# Nanobody edits on the helical face of a coil-containing protein

The surface covered by this nanobody lay toward the C-terminal end of its target, a coil-containing protein. It was mostly helical, with a short loop, and mixed nonpolar side chains with polar and acidic ones. All structures and binding effects described here were computed, and none of the binders was made or assayed.

Target sequence: MATEIKGESMIKVDLQKAKALAHGVRRAKRTEKFAPLDIKATIPGEAVEAENQRQVIRETDQAAQLLIDDAVDVDELKQTLNSL

Starting nanobody: EVQLLESGGGEVQPGGSLRLSCAASGFTFSDYALSWYRQAPGKQREWVSIISPRGSANYAESVKGRFTISRDNAKNTLYLQMSSLRAEDTAVYYCARFKGGLEDLPSGDNAYWGQGTLVTVKP

The two are predicted to dock like this:
């Protein structure tokens, strides 16, 4: 039923929904990456490197959040998520 | 072929300023986020800043308020303006573009890196 209301406007209307989904994926991937490092951070001899890796993940996540919010199309969102 | 060439490093006194440049070629510069990293002697490479294709920026906490990332898409050039420099800012500074976006491997194969430019802040 719903056809294009006006050309490219219809294609772009879902960008806000796509961003919300992308943030969900971003948060899920961050959680997956943290889980093993949270365990290693409690082990002497592994804790310093685990915390360094957690900090990298934290900074990458902050950068991904910026890129998702700034994206102008779905291809940019896919590019960001594929890097995670 | 993707190429990144940093310049602008040198010696400065504490509290001084430097501007680093990164000349980019081999890709559509305006389509990609670009970032700065640094590596101090004996330490792992650490993220400094990122800028989006449209100019939105984020920074590591240690440099917020002192460093400014910017880009000139017409010149395919990334910049880092560094102010209020401190001894702990001494490092080789690298610009980077990640394959397909951001990655958490500062020395891995999922990024394109420049050769680096040395910044030395004298004690």
């Amino acid at each position: 039923m719903a056809t294009e209301i006006k050309g490219e406007s219809m294609i772009k209307v879902d960008l806000q929904k796509a961003k919300a989904l992308a943030h969900g994926v971003r948060r899920a991937k961050r959680t997956e990456k943290f889980a093993p490092l949270d365990i290693k951070a409690t082990i002497p001899g592994e804790a310093v490197e685990a915390e360094n890796q957690r900090q990298v993940i934290r900074e990458t996540d902050q950068a991904a959040q910026l890129l998702i919010d700034d994206a102008v199309d779905v291809d940019e969102l896919k590019q960001t998520l594929n890097s995670l | 072929e993707v190429q990144l060439l940093e310049s602008g490093g040198g010696e400065v006194q504490p509290g001084g300023s430097l501007r680093l440049s990164c000349a980019a070629s081999g890709f559509t510069f305006s389509d990609y986020a670009l970032s700065w990293y640094r590596q101090a002697p004996g330490k792992q490479r650490e993220w400094v800043s990122i800028i989006s294709p449209r100019g939105s920026a984020n920074y590591a906490e240690s440099v917020k308020g002192r460093f400014t990332i910017s880009r000139d898409n017409a010149k395919n050039t990334l910049y880092l303006q560094m102010s209020s420099l401190r001894a702990e800012d001494t490092a080789v500074y690298y610009c980077a573009r990640f394959k397909g976006g951001l990655e958490d491997l500062p020395s891995g194969d999922n990024a394109y890196w420049g050769q680096g430019t040395l910044v030395t802040v004298k004690p």

Residues are numbered sequentially along each chain, without an antibody numbering scheme. At the start, binder A33, I50 and L102 covered a nonpolar patch formed by target A63, A64, L66 and L67, while framework W47 rested on target E59. In CDR2, S52, R54 and S56 gathered around target D70. Each mutant was built on and compared with the incumbent, the best design up to that point.

## CDR3 and the helical face

Mutant 1 carried D104V in CDR3. It was expected to help binding greatly and became the incumbent. The aspartate had held no stable contact, and the valine only grazed target T60, but binder I50 gained target L67, and binder N58 reached target L66 and the Q62 backbone. Removing a charge near a partly nonpolar surface may have let the whole nanobody seat better.

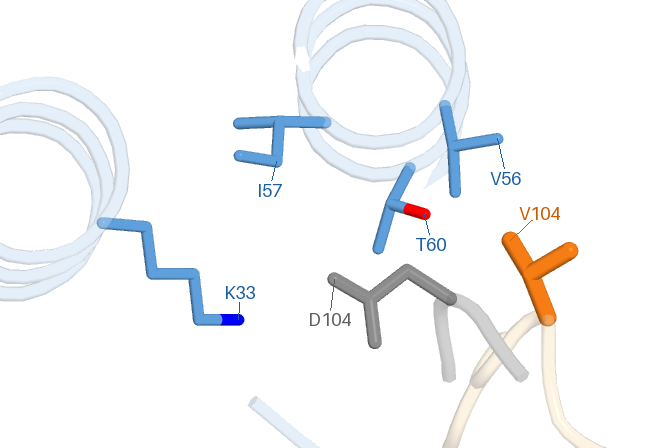
D104V near target K33, V56, I57 and T60, with the old side chain gray, the new one orange and target residues blue. The close-ups each come from a single predicted structure, whose polar contacts are dashed; a bond that most other predictions lack is treated as absent in the text.

Mutant 2, S107N, was expected to hurt and was dropped. Neither side chain at this CDR3 position engaged the target steadily. Binder N58 lost its hold on target Q62 and L66, suggesting an indirect effect that the local contacts did not explain.

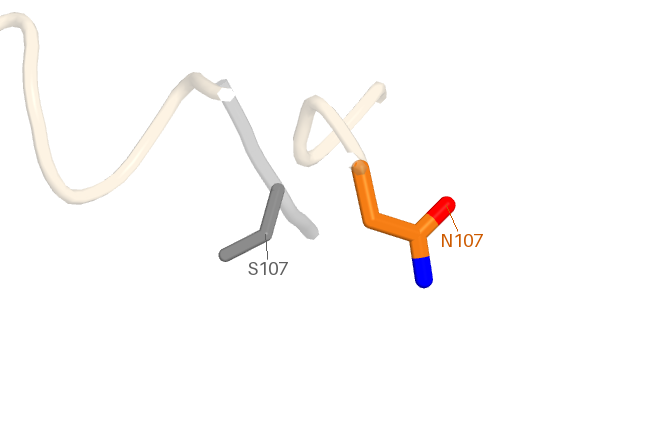
S107N, with the old binder superimposed on the new pose and no target residue near enough to draw.

Mutant 3 paired S56F in CDR2 with L102R in CDR3, a combination expected to hurt badly. S56 had hydrogen-bonded to target D70 and lain against L66, while binder L102 had brushed target L67. The mutant could not be placed reliably on the target. Either the lost hydroxyl or the added bulk and charge could have been responsible, and neither edit was kept.

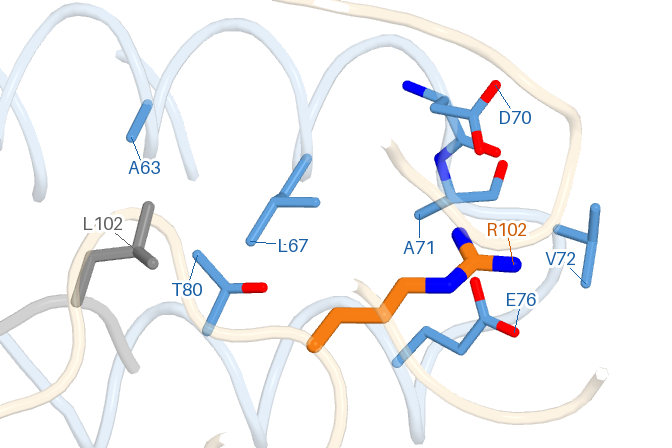
L102R, overlaid on the earlier design's pose, among target residues including L67, D70, E76 and T80.

## CDR2 around target L67 and D70

In mutant 4, I50L was expected to make little difference, so isoleucine stayed. I50 had touched target A63 and L67, whereas leucine kept only L67. A nonpolar side chain of the same size apparently served about as well despite its different branching.

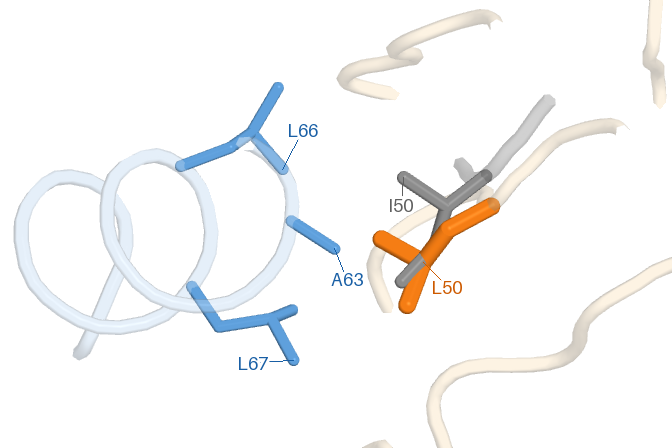
I50L beside target A63, L66 and L67.

The edit in mutant 5, R54S, was expected to hurt severely and was discarded. The arginine had formed salt bridges with target D70 and E76, hydrogen-bonded to the D70 backbone and leaned on V72. Serine, short and uncharged, probably could not span these acidic residues, and no dependable binding arrangement emerged.

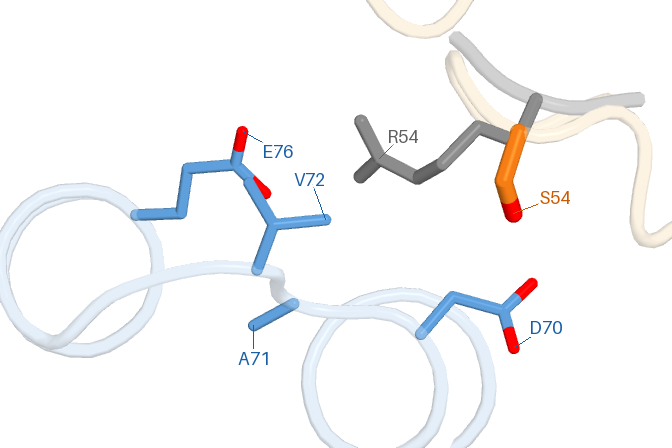
R54S with target D70, A71, V72 and E76.

Mutant 6 introduced P53G, which was expected to hurt considerably, and proline was retained. It had made only glancing contact with target D70, and glycine made none that lasted. So small a contact hardly explained the loss. More plausibly, the rigid proline ring held its neighbors S52 and R54 in position, while glycine loosened the loop.

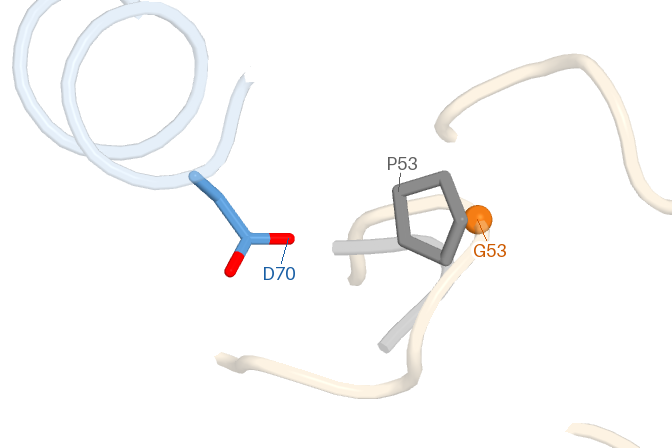
P53G next to target D70.

## The flanks at target Q62 and Q79

Mutant 7 combined N58A in CDR2 with G100L in CDR3. Together they were expected to help, and both entered the incumbent. Alanine gave up the asparagine's hydrogen bond to the target Q62 backbone but stayed against L66. Leucine, like the glycine before it, only skimmed target Q79. The contacts offered no clear cause, and neither edit could be credited alone.

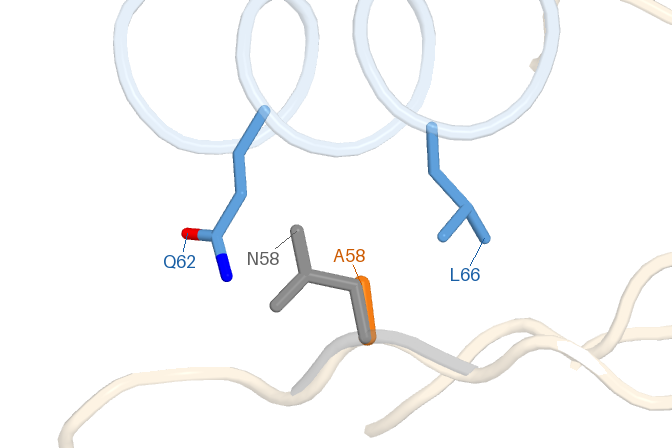
N58A alongside target Q62 and L66.

G101P, in mutant 8, was expected to help and was carried forward. The CDR3 glycine had lacked a steady partner, and proline just reached target Q79. Elsewhere, binder A33 gained target L67 and framework Q44 met target N52, although binder R54 and S56 lost some packing. Proline may have stiffened CDR3 in a shape suited to the target.

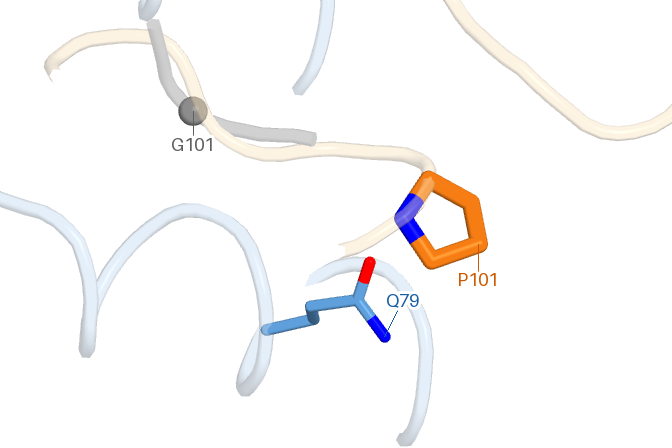
G101P near target Q79, with the old binder superimposed on the new pose.

Mutant 9 carried A58Y, which was expected to hurt markedly, so alanine remained. Tyrosine exchanged the alanine's contact with target L66 for packing and a hydrogen bond at Q62. Binder P106 came against target T60, while binder Q44 left target N52. The large ring may have nudged the nanobody out of its preferred seating, at a cost the new bond did not repay.

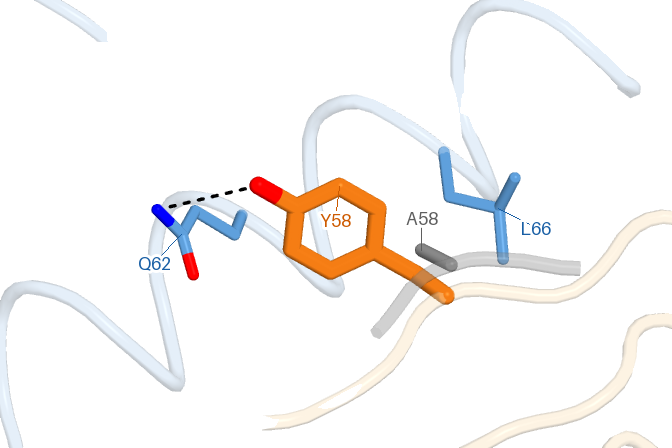
A58Y with target Q62 and L66.

## The target's acidic patch and adjoining helix

With R54Y, mutant 10 was expected to hurt binding greatly and was set aside. Tyrosine lay against target D70, V72 and E76 and hydrogen-bonded to E76, but the arginine's salt bridges and its bond to the D70 backbone were gone. Filling the site seemed a poor substitute for matching its charge.

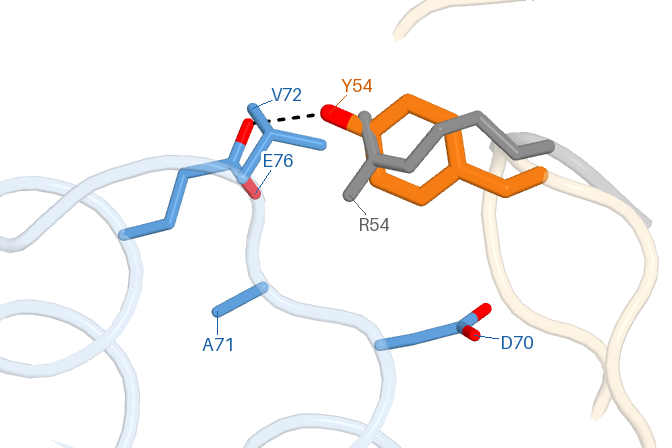
R54Y among target D70, A71, V72 and E76.

Mutant 11, L100I, was expected neither to help nor to hurt, and leucine stayed. Both isomers rested on target Q79, suggesting that branching mattered little here. Binder Q44 lost target N52 without an overall penalty, so that contact looked like a weak explanation for other outcomes.

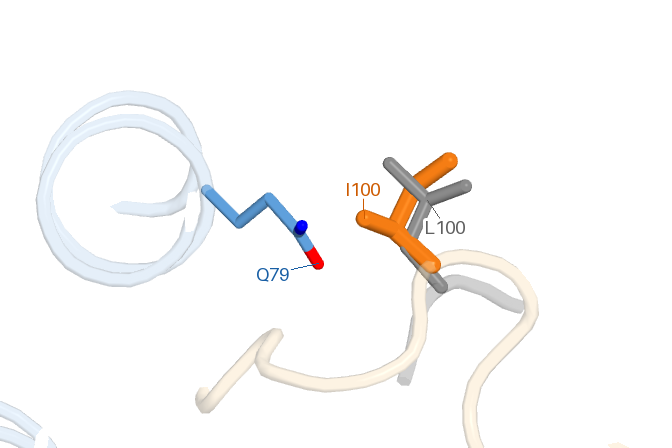
L100I beside target Q79.

In mutant 12, R54L was expected to hurt heavily and was not adopted. Where arginine had bridged target D70 and E76, leucine offered neither charge nor a side-chain hydrogen bond, and the modelled complex was too uncertain to interpret. Alongside serine and tyrosine, it pointed to a need for a long, positively charged side chain.

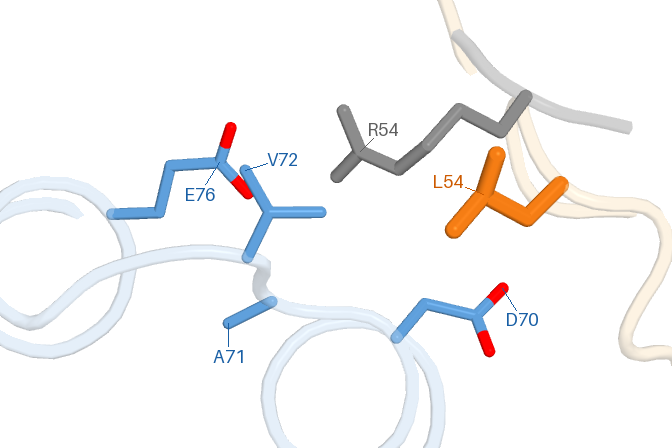
R54L with target D70, A71, V72 and E76.

S52G, the CDR2 edit in mutant 13, was expected to hurt, and the incumbent stood. Serine had sat against target D70 and hydrogen-bonded to it, while glycine merely grazed target L67. The likely cost was the loss of a small hydroxyl donor well placed for the aspartate.

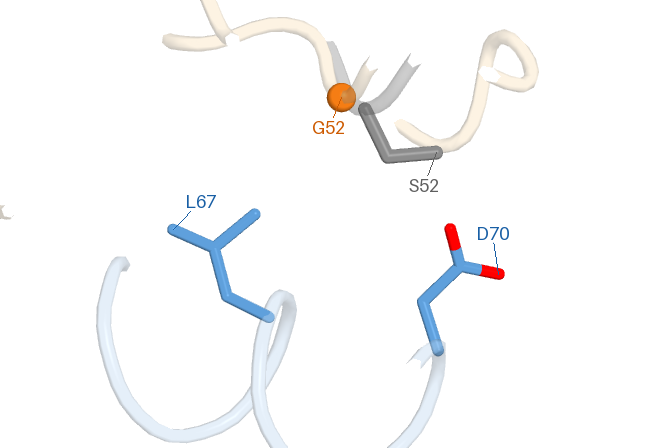
S52G near target L67 and D70.

Mutant 14 carried L102K in CDR3. It was expected to hurt substantially and was dropped. In the incumbent, L102 now lay against target E76 and Q79, with backbone hydrogen bonds to Q79 and T80. Lysine kept those bonds and added a salt bridge to target E76, but lost the packing on Q79. Drawing a charged group out of water may have cost more than the salt bridge returned.

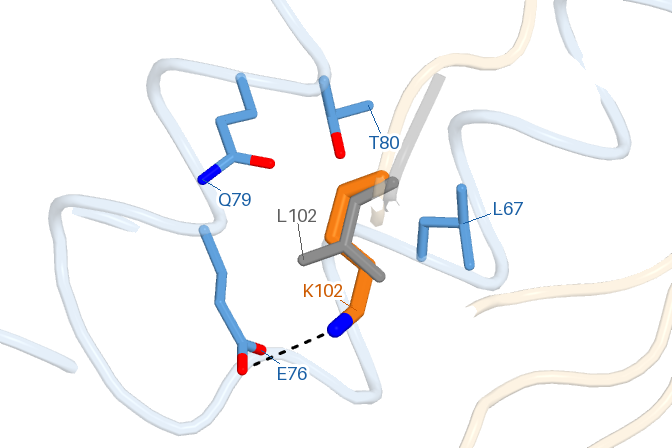
L102K among target L67, E76, Q79 and T80.

## The nonpolar patch and its borders

For mutant 15, the edit I50N was expected to hurt sharply, leaving the incumbent unchanged. Isoleucine had covered target A63 and L67, whereas asparagine touched L66 instead. Since leucine had been tolerated, the trouble probably lay in putting a polar amide against a nonpolar surface.

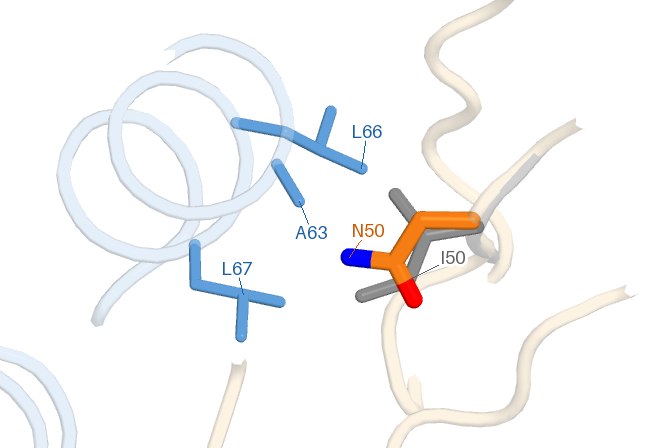
I50N beside target A63, L66 and L67.

Mutant 16 introduced V104S, which was expected to hurt greatly and was rejected. Valine by now nestled against target T60, A63, A64 and L67, with a backbone hydrogen bond to S83. Serine held no lasting contact, and the nanobody shifted, bringing its F98 onto target A63 and L67. Both serine and aspartate fared far worse than valine, consistent with a hydrophobic anchor at this position.

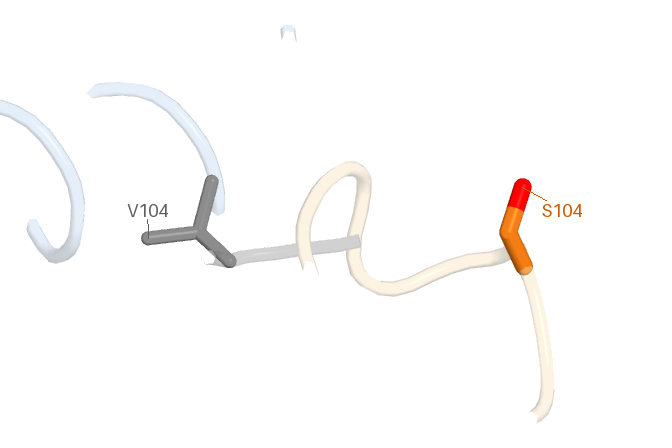
V104S, with the old binder overlaid on the new pose and no target residue within drawing range.

Mutant 17 joined Y59N in CDR2 to E103L in CDR3. The pair was expected to hurt, and neither was kept. Binder position 59 brushed target Q62 before and after, and position 103 stayed against target S83. These unchanged contacts did not reveal the cause or which edit mattered.

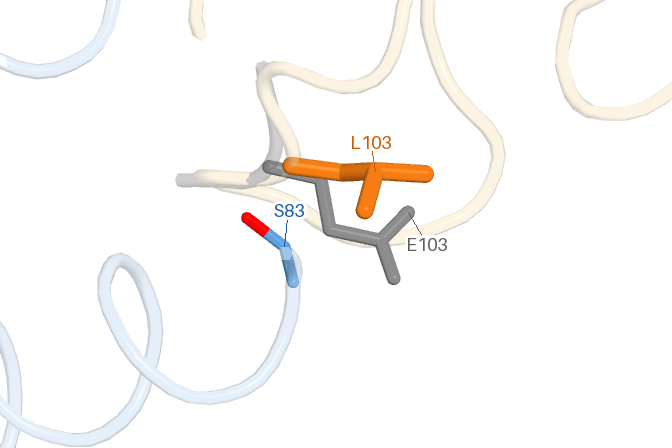
E103L next to target S83.

S56R and L102G, combined in mutant 18, were expected to hurt severely and were discarded. Arginine lay across target L66 and D70 without the serine's hydrogen bond to D70. Glycine lost the leucine's contacts with target E76, Q79 and T80, and the nanobody moved on the target. Either loss could have unseated it, and their effects could not be separated.

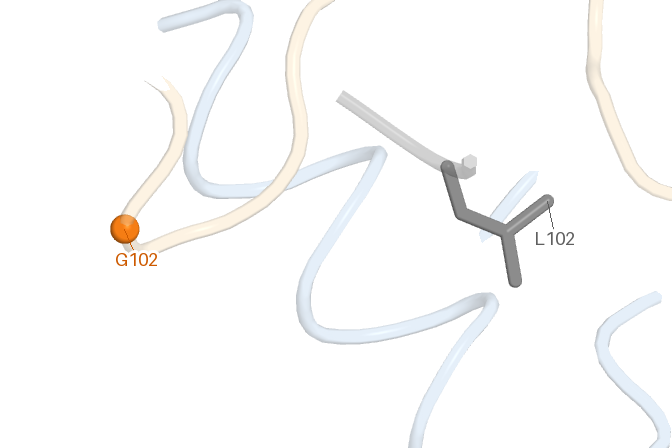
L102G, with the old binder superimposed on the new pose and no target residue close enough to show.

## The whole interface

The best design was mutant 8, which carried D104V, N58A, G100L and G101P. Together these edits were expected to help binding greatly relative to the start, and the interface was modelled with confidence.

Final nanobody: EVQLLESGGGEVQPGGSLRLSCAASGFTFSDYALSWYRQAPGKQREWVSIISPRGSAAYAESVKGRFTISRDNAKNTLYLQMSSLRAEDTAVYYCARFKLPLEVLPSGDNAYWGQGTLVTVKP

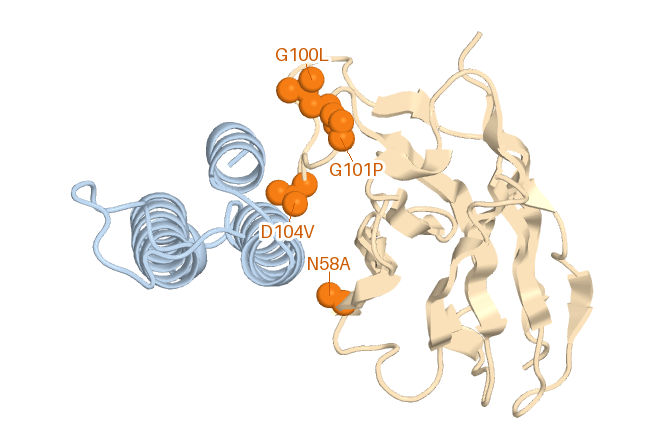
The final complex, with the target pale blue, the binder pale orange and side chains that differ from the start as orange spheres.

The predictions favored a binder that matched two neighboring surfaces. At target D70 and E76, they favored arginine at binder position 54, supported by the hydroxyl of S52 and probably by the rigidity of P53. Binder S56 also bonded to target D70, although it was never edited alone. Over the nonpolar patch around target A63 and L67, they favored aliphatic side chains: valine at binder position 104, and isoleucine or leucine at 50.

On the flanks, the preferred binder had leucine at 102, proline at 101, and alanine at 58 together with leucine or isoleucine at 100. The predictions argued against polar residues at 50 or 104, uncharged replacements for R54, glycine at 52 or 53, asparagine at 107 and a bulky ring at 58. They also disfavored lysine at 102 despite its salt bridge, a sign that a new polar contact need not make up for the packing it displaces.